The target was an SCO0607 family lipoprotein from an unclassified Streptomyces, possibly just one domain of it.

Target sequence: MKDAICRGGEYPVMTVGGTGSACVSDGKPPPEGFTRYPDGKVPEHVDDSWDVYWRTHTLDDKGTIIDAPAPR

Starting nanobody, numbered sequentially along the chain: QVQLVESGGGSVQAGGSLRLSCAASGYTSDTYLMAWFRQAPGKGDERVAVIAISTGITNYADSVKGRFTISQDNAKNTVYLQMNSLKPEDTALYYCASWESSFFRPPEYNWGQGTQVTVSS

The two are predicted to dock like this:
């Protein structure tokens, strides 16, 4: 229903240890502090089920899914 | 300016129910999320429940799944937390937060002041 999470020619990335996200041009690696979403858990549209999931969950530095840290 | 006002806290015996409200003002669209957090004495903050306003999609902490329900009333710009089967360990200051949907950076949270929930044995 909502707009696609990234436009054509881009792929989504998530913050390691946080709840931010970004779009990265195809062919470029994730910026420092970001990683690709795990296979099968990739948001496709703004505020879809996986987008909401990753606003409350994150990956630690070993790639394990953990609750996102409290912001304060 | 976005403002959040919580209400509905109080004291209840274990097994009881309460409904919290968080009224939002200052949003001009539905492209934001709201969440309930809680802070119990001697514990860090815990995310309790989240709702994306535009889609109605929710997520919950495992400790409250099946007992708590987050919902919204778009006409009133208000979200609710229905808390059933309350336990003493649910005792905490409950506060709401909101943030804009964003793909590019950590959210800038707007915070309510909180409402106390006390569950006695």
């Amino acid at each position: 229903m909502k707009d696609a999470i990234c436009r054509g020619g881009e792929y989504p990335v998530m913050t390691v240890g946080g709840t931010g996200s970004a779009c990265v041009s195809d062919g470029k690696p994730p910026p420092e502090g970001f990683t690709r979403y795990p296979d099968g858990k990739v948001p496709e549209h703004v505020d879809d089920s996986w987008d909401v999931y990753w606003r409350t969950h994150t990956l630690d530095d070993k790639g394990t899914i953990i609750d996102a840290p409290a912001p304060r | 300016q976005v403002q959040l006002v919580e209400s509905g806290g109080g004291s209840v015996q274990a097994g009881g129910s309460l409904r919290l409200s968080c009224a939002a003002s200052g949003y001009t669209s539905d492209t934001y999320l709201m969440a309930w957090f809680r802070q119990a004495p001697g514990k860090g903050d815990e995310r309790v429940a989240v709702i994306a306003i535009s889609t109605g999609i929710t997520n919950y902490a495992d400790s409250v799944k099946g007992r708590f329900t987050i919902s919204q009333d778009n006409a009133k710009n208000t979200v609710y937390l229905q808390m059933n089967s309350l336990k003493p360990e649910d005792t905490a200051l409950y506060y709401c937060a909101s943030w804009e949907s964003s793909f590019f950076r950590p959210p800038e949270y707007n915070w309510g002041q909180g409402t106390q929930v006390t569950v006695s044995s």

All structures here were computed, so every effect on binding is a prediction rather than a measurement.

The first step combined L33E, I57Y and N59F in the binder. L33 in CDR1 had packed against target R55, while in CDR2, I57 lay on target D48, S49 and V52, and N59 grazed V52, Y53, T56 and H57. With these replacements, recognition was predicted to deteriorate sharply. No reliable pose emerged, and none of the three could be blamed alone.

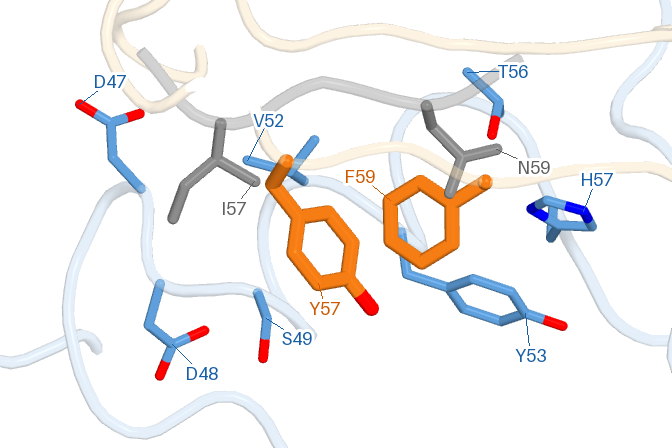
I57Y and N59F near target D48, V52 and T56, with old side chains gray, new ones orange and target residues blue. The close-ups each come from a single predicted structure, whose polar contacts are dashed; the text counts only contacts that most of the models share.

I57Y returned alongside F103N and Y109M in CDR3. F103 had packed on target I5 and V46, its backbone hydrogen-bonded to S21, and Y109 had rested on target P71. For predicted binding, the combination was strongly detrimental. The model could not place the binder with confidence; giving up both aromatic rings may have cost too much nonpolar packing.

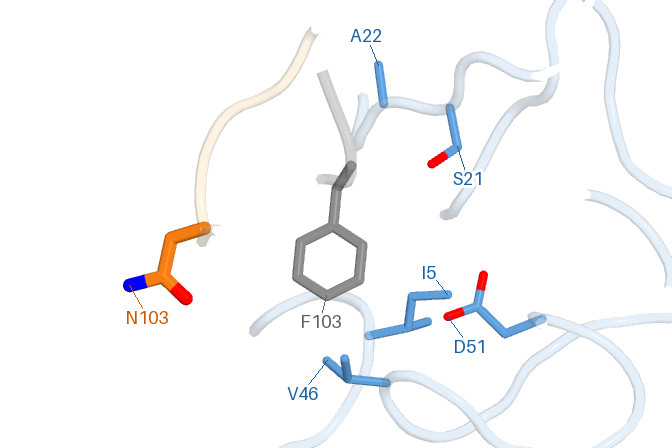
F103N laid onto the earlier pose, near target I5, S21 and V46.

A52I came next, at a CDR2 alanine that sat against target D47. The variant was expected to lose much of its affinity. It had no dependable pose, suggesting too little room for a branched side chain beside the aspartate.

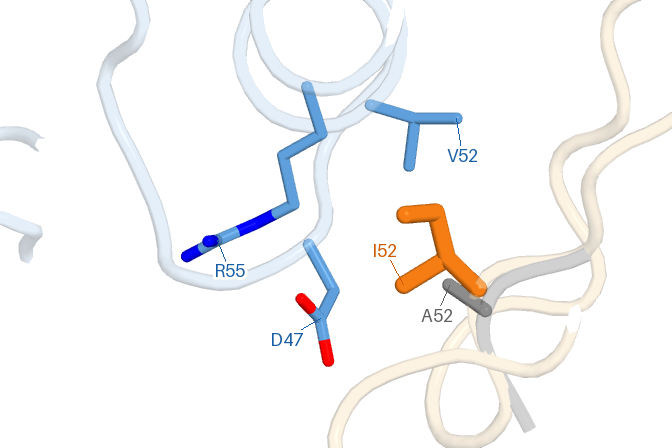
A52I laid onto the earlier pose, near target D47, V52 and R55.

The next step joined A52L with S102N and R105I in CDR3. Besides A52's contact with target D47, the backbone of S102 had hydrogen-bonded to target R55, and R105 had brushed G20 and S21. Modelled recognition fell steeply, and the binding mode was left uncertain. Crowding at position 52 may have recurred, although the other replacements could have contributed.

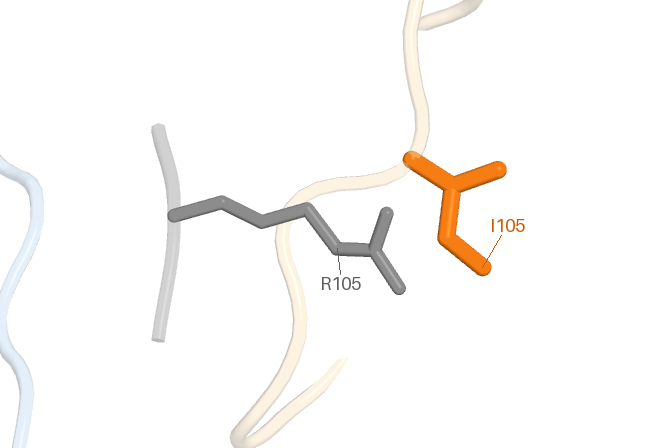
R105I laid onto the earlier pose, with no target residue close enough to draw.

F104Y added a hydroxyl to a CDR3 ring that had only skimmed target S21 and C23. For predicted binding, it was beneficial, and the variant became the running best. Y104 packed on target C23, and neighboring F103 now lay against a broader patch. Tyrosine, aromatic but with a polar tip, may have helped seat the loop along this target strand.

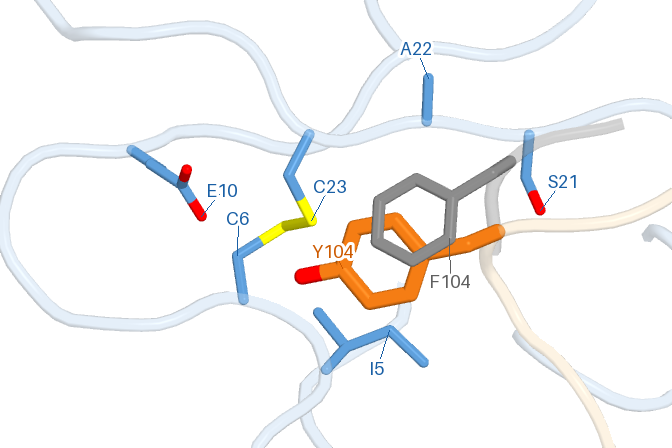
F104Y near target S21, A22 and C23.

F103M then replaced that neighboring ring, which covered target I5, C6, P12, S21, A22, C23 and Y37 and bonded to S21 through its backbone. The variant was predicted to lose affinity relative to the running best. M103 kept only the packing on I5. New contacts of binder W99 with target R55 and binder P106 with target G20 apparently did not compensate; in this pose, the broad ring seemed the better fit.

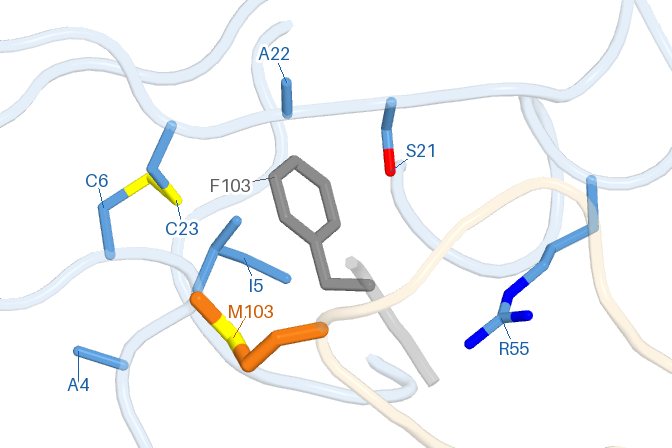
F103M near target I5, C6, S21 and C23.

F103M was next paired with I57V, shortening the side chain that lay on target D48, S49 and V52. With both made, recognition was expected to deteriorate. V57 kept those contacts and binder V50 gained target V52, but M103 retained only its backbone bond to S21, and Y104 left target C23. The weakened CDR3 packing was the likelier cause, since F103M alone had also cost predicted affinity.

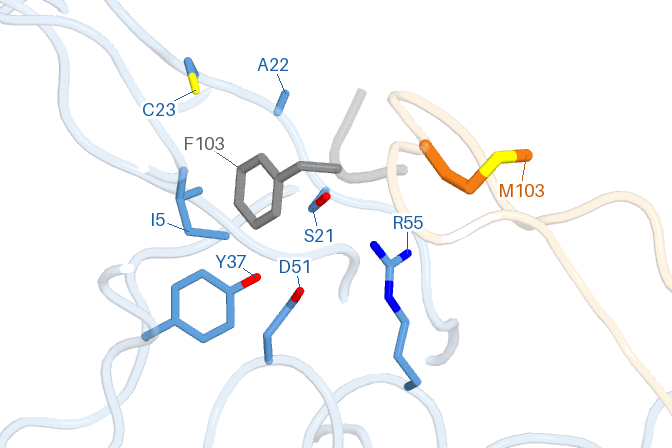
F103M near target I5, S21, C23 and Y37.

A52H put a polar ring in place of the methyl group resting on target D47. For computed binding, it was highly detrimental, and no convincing pose was found. Histidine can hydrogen-bond to aspartate, yet it fared like isoleucine, pointing to size as the constraint.

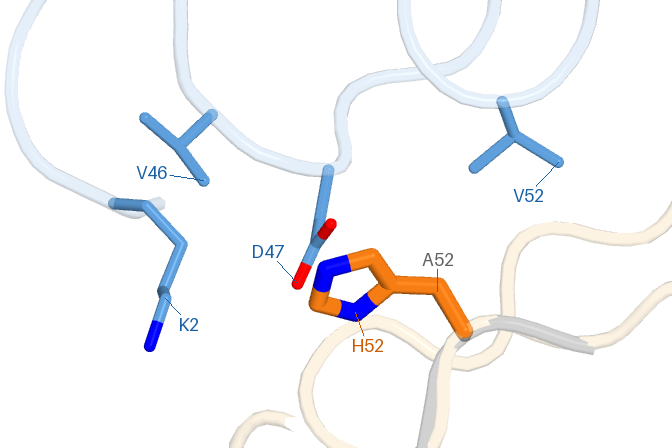
A52H laid onto the earlier pose, near target K2, D47 and V52.

I57Y, F103T and P107N followed together. I57 had lain on target D48, S49 and V52, F103 had covered the patch around I5 and C23, and P107 in CDR3 had lightly touched target T19. The variant was predicted to lose a great deal of affinity and had no trustworthy pose. Every design carrying Y57 had fared this way, but always with other replacements, so the tyrosine remained only a suspect.

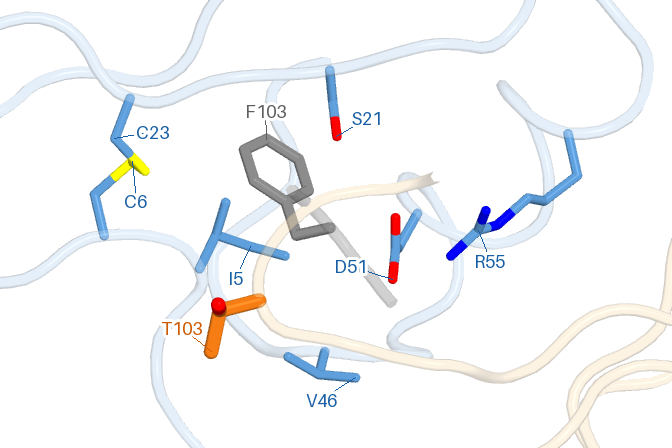
F103T near target I5, S21, C23 and V46.

S102F and Y109K changed the serine whose backbone bonded to target R55 and the ring on target P71. With this pair, recognition was predicted to worsen greatly, and the binder's placement was unresolved. Lysine probably suited the proline less than an aromatic face did, though added bulk at 102 could also have disturbed the loop.

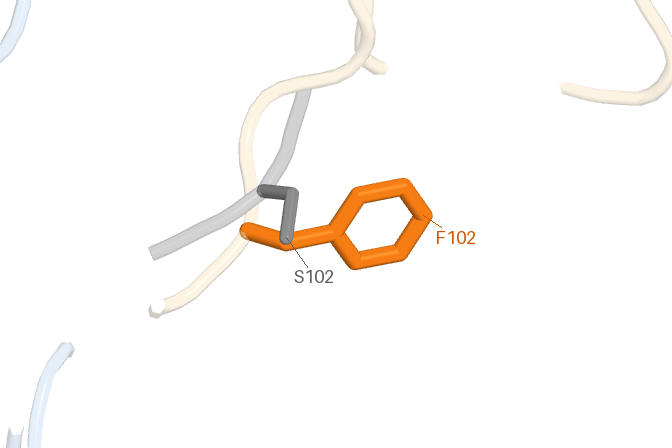
S102F, with no target residue close enough to draw.

The next step made D30N in CDR1, where the aspartate had no lasting target contact, and S101K in CDR3, where the serine had hydrogen-bonded to target D47. For predicted binding, the pair was strongly beneficial, and it joined Y104 in the running best. N30 remained off the interface, while K101 formed a salt bridge with target D51 and packed on I5, V46, D51 and R55.

The pose also shifted. In the binder's framework, Q39 gained a hydrogen bond to target R72, and R47 gained one to H57 plus a salt bridge with D67. F103 lost target P12, Y37 and its backbone bond to S21. Lysine's reach and charge offered the likeliest explanation, although it was not separated from D30N, which also removed negative charge facing an acidic target.

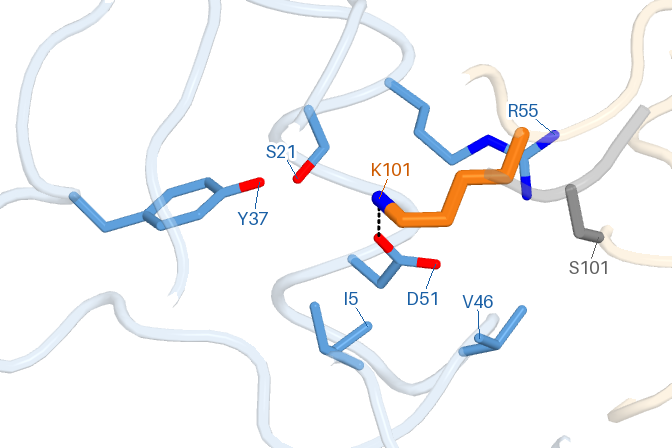
S101K with the old binder laid onto the new pose, near target I5, V46, D51 and R55.

T55N altered a CDR2 threonine that packed on target D47 and hydrogen-bonded to its backbone. The variant was expected to lose affinity by a wide margin. N55 kept the bond but not the packing; elsewhere, the backbone of binder S102 bonded to target S21 and F103 left A22. Threonine's compact, branched shape seemed to matter beyond its hydrogen bond.

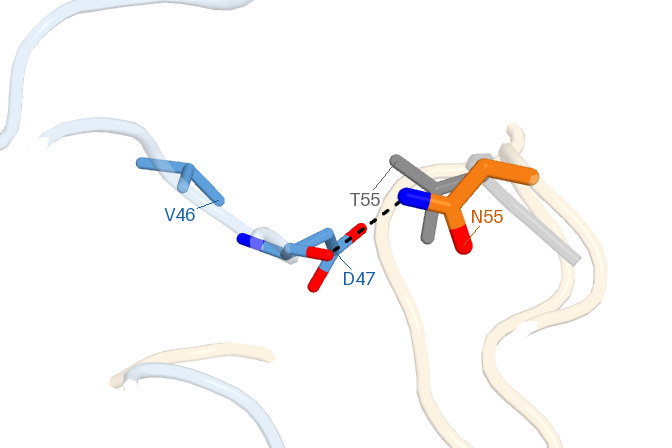
T55N beside target V46 and D47.

I57V was then tried alone, again at the contact with target D48, S49 and V52. With this replacement, recognition was predicted to continue essentially unaltered, and the running best kept I57. Valine held D48 and V52 but lost S49, and binder K101 stopped packing on target D51. The extra carbon of isoleucine appeared dispensable.

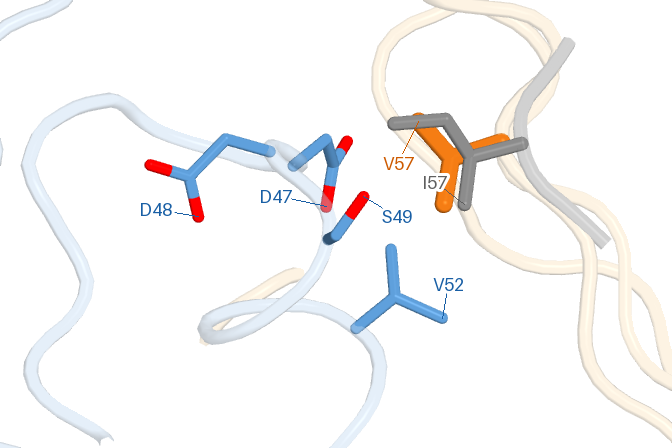
I57V near target D48, S49 and V52.

N59W, F103L and Y104S came together. N59 had grazed target V52 and T56, and F103 had packed on A22 and C23. Y104 had paired backbone to backbone with target S21, packed on A22 and hydrogen-bonded to the backbone of C23. For modelled binding, the set was severely detrimental and gave no credible pose. Serine was probably too short to stand in for Y104, though the other replacements may have shared the blame.

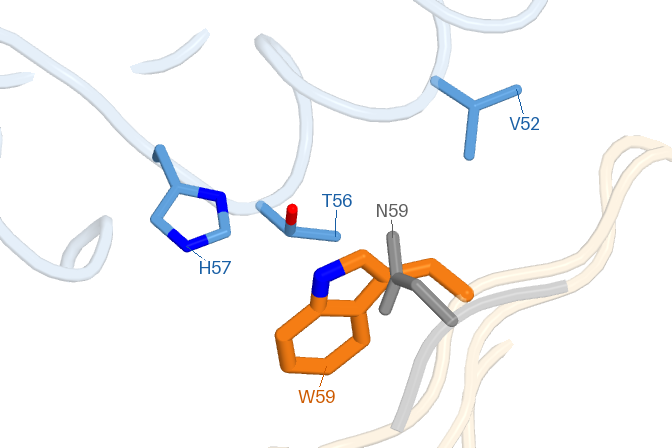
N59W near target V52, T56 and H57.

Y32L in CDR1 was combined with I57V and F103M. Y32 had made no persistent target contact, I57 lay on target D48, S49 and V52, and F103 on A22 and C23. The variant was predicted to gain affinity and became the running best. L32 stayed off the target, V57 kept the isoleucine's contacts, and M103 packed on S21 and A22. The backbone of binder T31 gained a bond to target R55, while S54 lost its bond to D47 and K101 its packing on I5 and D51.

The contacts did not clearly explain the gain. I57V with F103M had been unfavorable earlier, so the shifted pose may have reduced the need for a ring at 103, or Y32L may have adjusted CDR1.

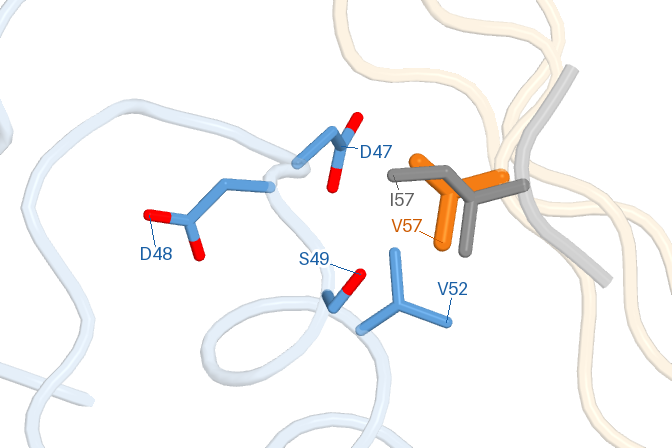
I57V beside target D47, D48, S49 and V52.

V50H and M103Y enlarged a CDR2 valine on target T56 and the methionine on target S21 and A22. With both in place, recognition was expected to deteriorate drastically. No well-defined pose remained; either ring could have crowded its site.

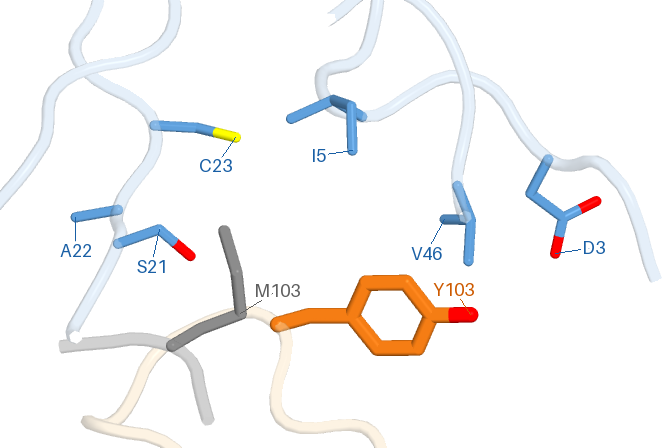
M103Y near target I5, S21, A22 and C23.

K101T, M103F and Y104F followed. K101 had bridged to target D51, hydrogen-bonded to S21 and packed on R55. M103 lay on target S21 and A22, and Y104 held the strand from S21 to C23. For predicted binding, the combination was markedly detrimental. T101 only hydrogen-bonded to R55, F103 packed on S21 alone, and F104 kept S21 and A22 but lost the bond to C23. Binder S54 regained its bond to target D47, but framework F37, Q39 and D45 lost contacts with target P71, R72 and A70, respectively. Removing the lysine's charge and the tyrosine's hydroxyl probably loosened the wider interface.

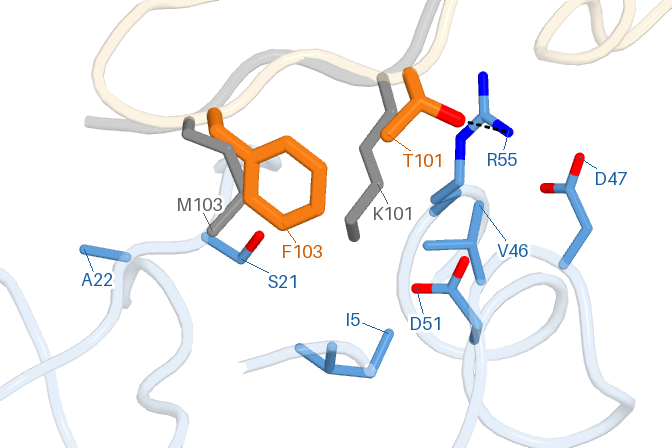
K101T and M103F near target S21, A22, D51 and R55.

The best design overall carried D30N, Y32L, I57V, S101K, F103M and F104Y. It had a confidently modelled interface and was predicted to bind far better than the starting nanobody.

Final sequence: QVQLVESGGGSVQAGGSLRLSCAASGYTSNTLLMAWFRQAPGKGDERVAVIAISTGVTNYADSVKGRFTISQDNAKNTVYLQMNSLKPEDTALYYCASWEKSMYRPPEYNWGQGTQVTVSS

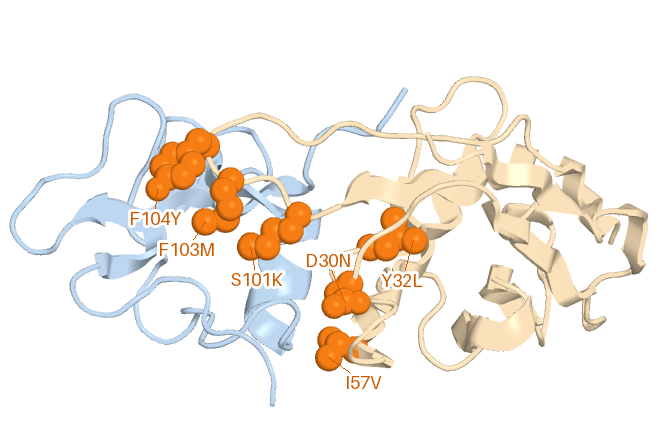
The whole final complex, with the target pale blue, the binder pale orange and side chains that differ from the start as orange spheres.

The predictions favored a CDR3 with a long, positive side chain at 101 reaching target D51, and tyrosine at 104 holding the target's S21 to C23 strand. Position 103 suited a sizable nonpolar residue: phenylalanine in the earlier pose, with methionine accommodated after the shift. In CDR2, the models favored alanine at 52 and threonine at 55 against target D47, and isoleucine or valine at 57 against V52. The final interface also relied on binder F37, Y95, Y109 and W111 around target P71, with salt bridges from binder R47 to target D67 and binder D45 to target R72, though of these only Y109 was varied.

The clearest things to avoid were bulk at 52 and asparagine at 55. Rings at 50, 57, 59 or 102, small polar residues at 103 or 104, and loss of Y109 were also disfavored, but only in combinations, so their individual costs remained uncertain.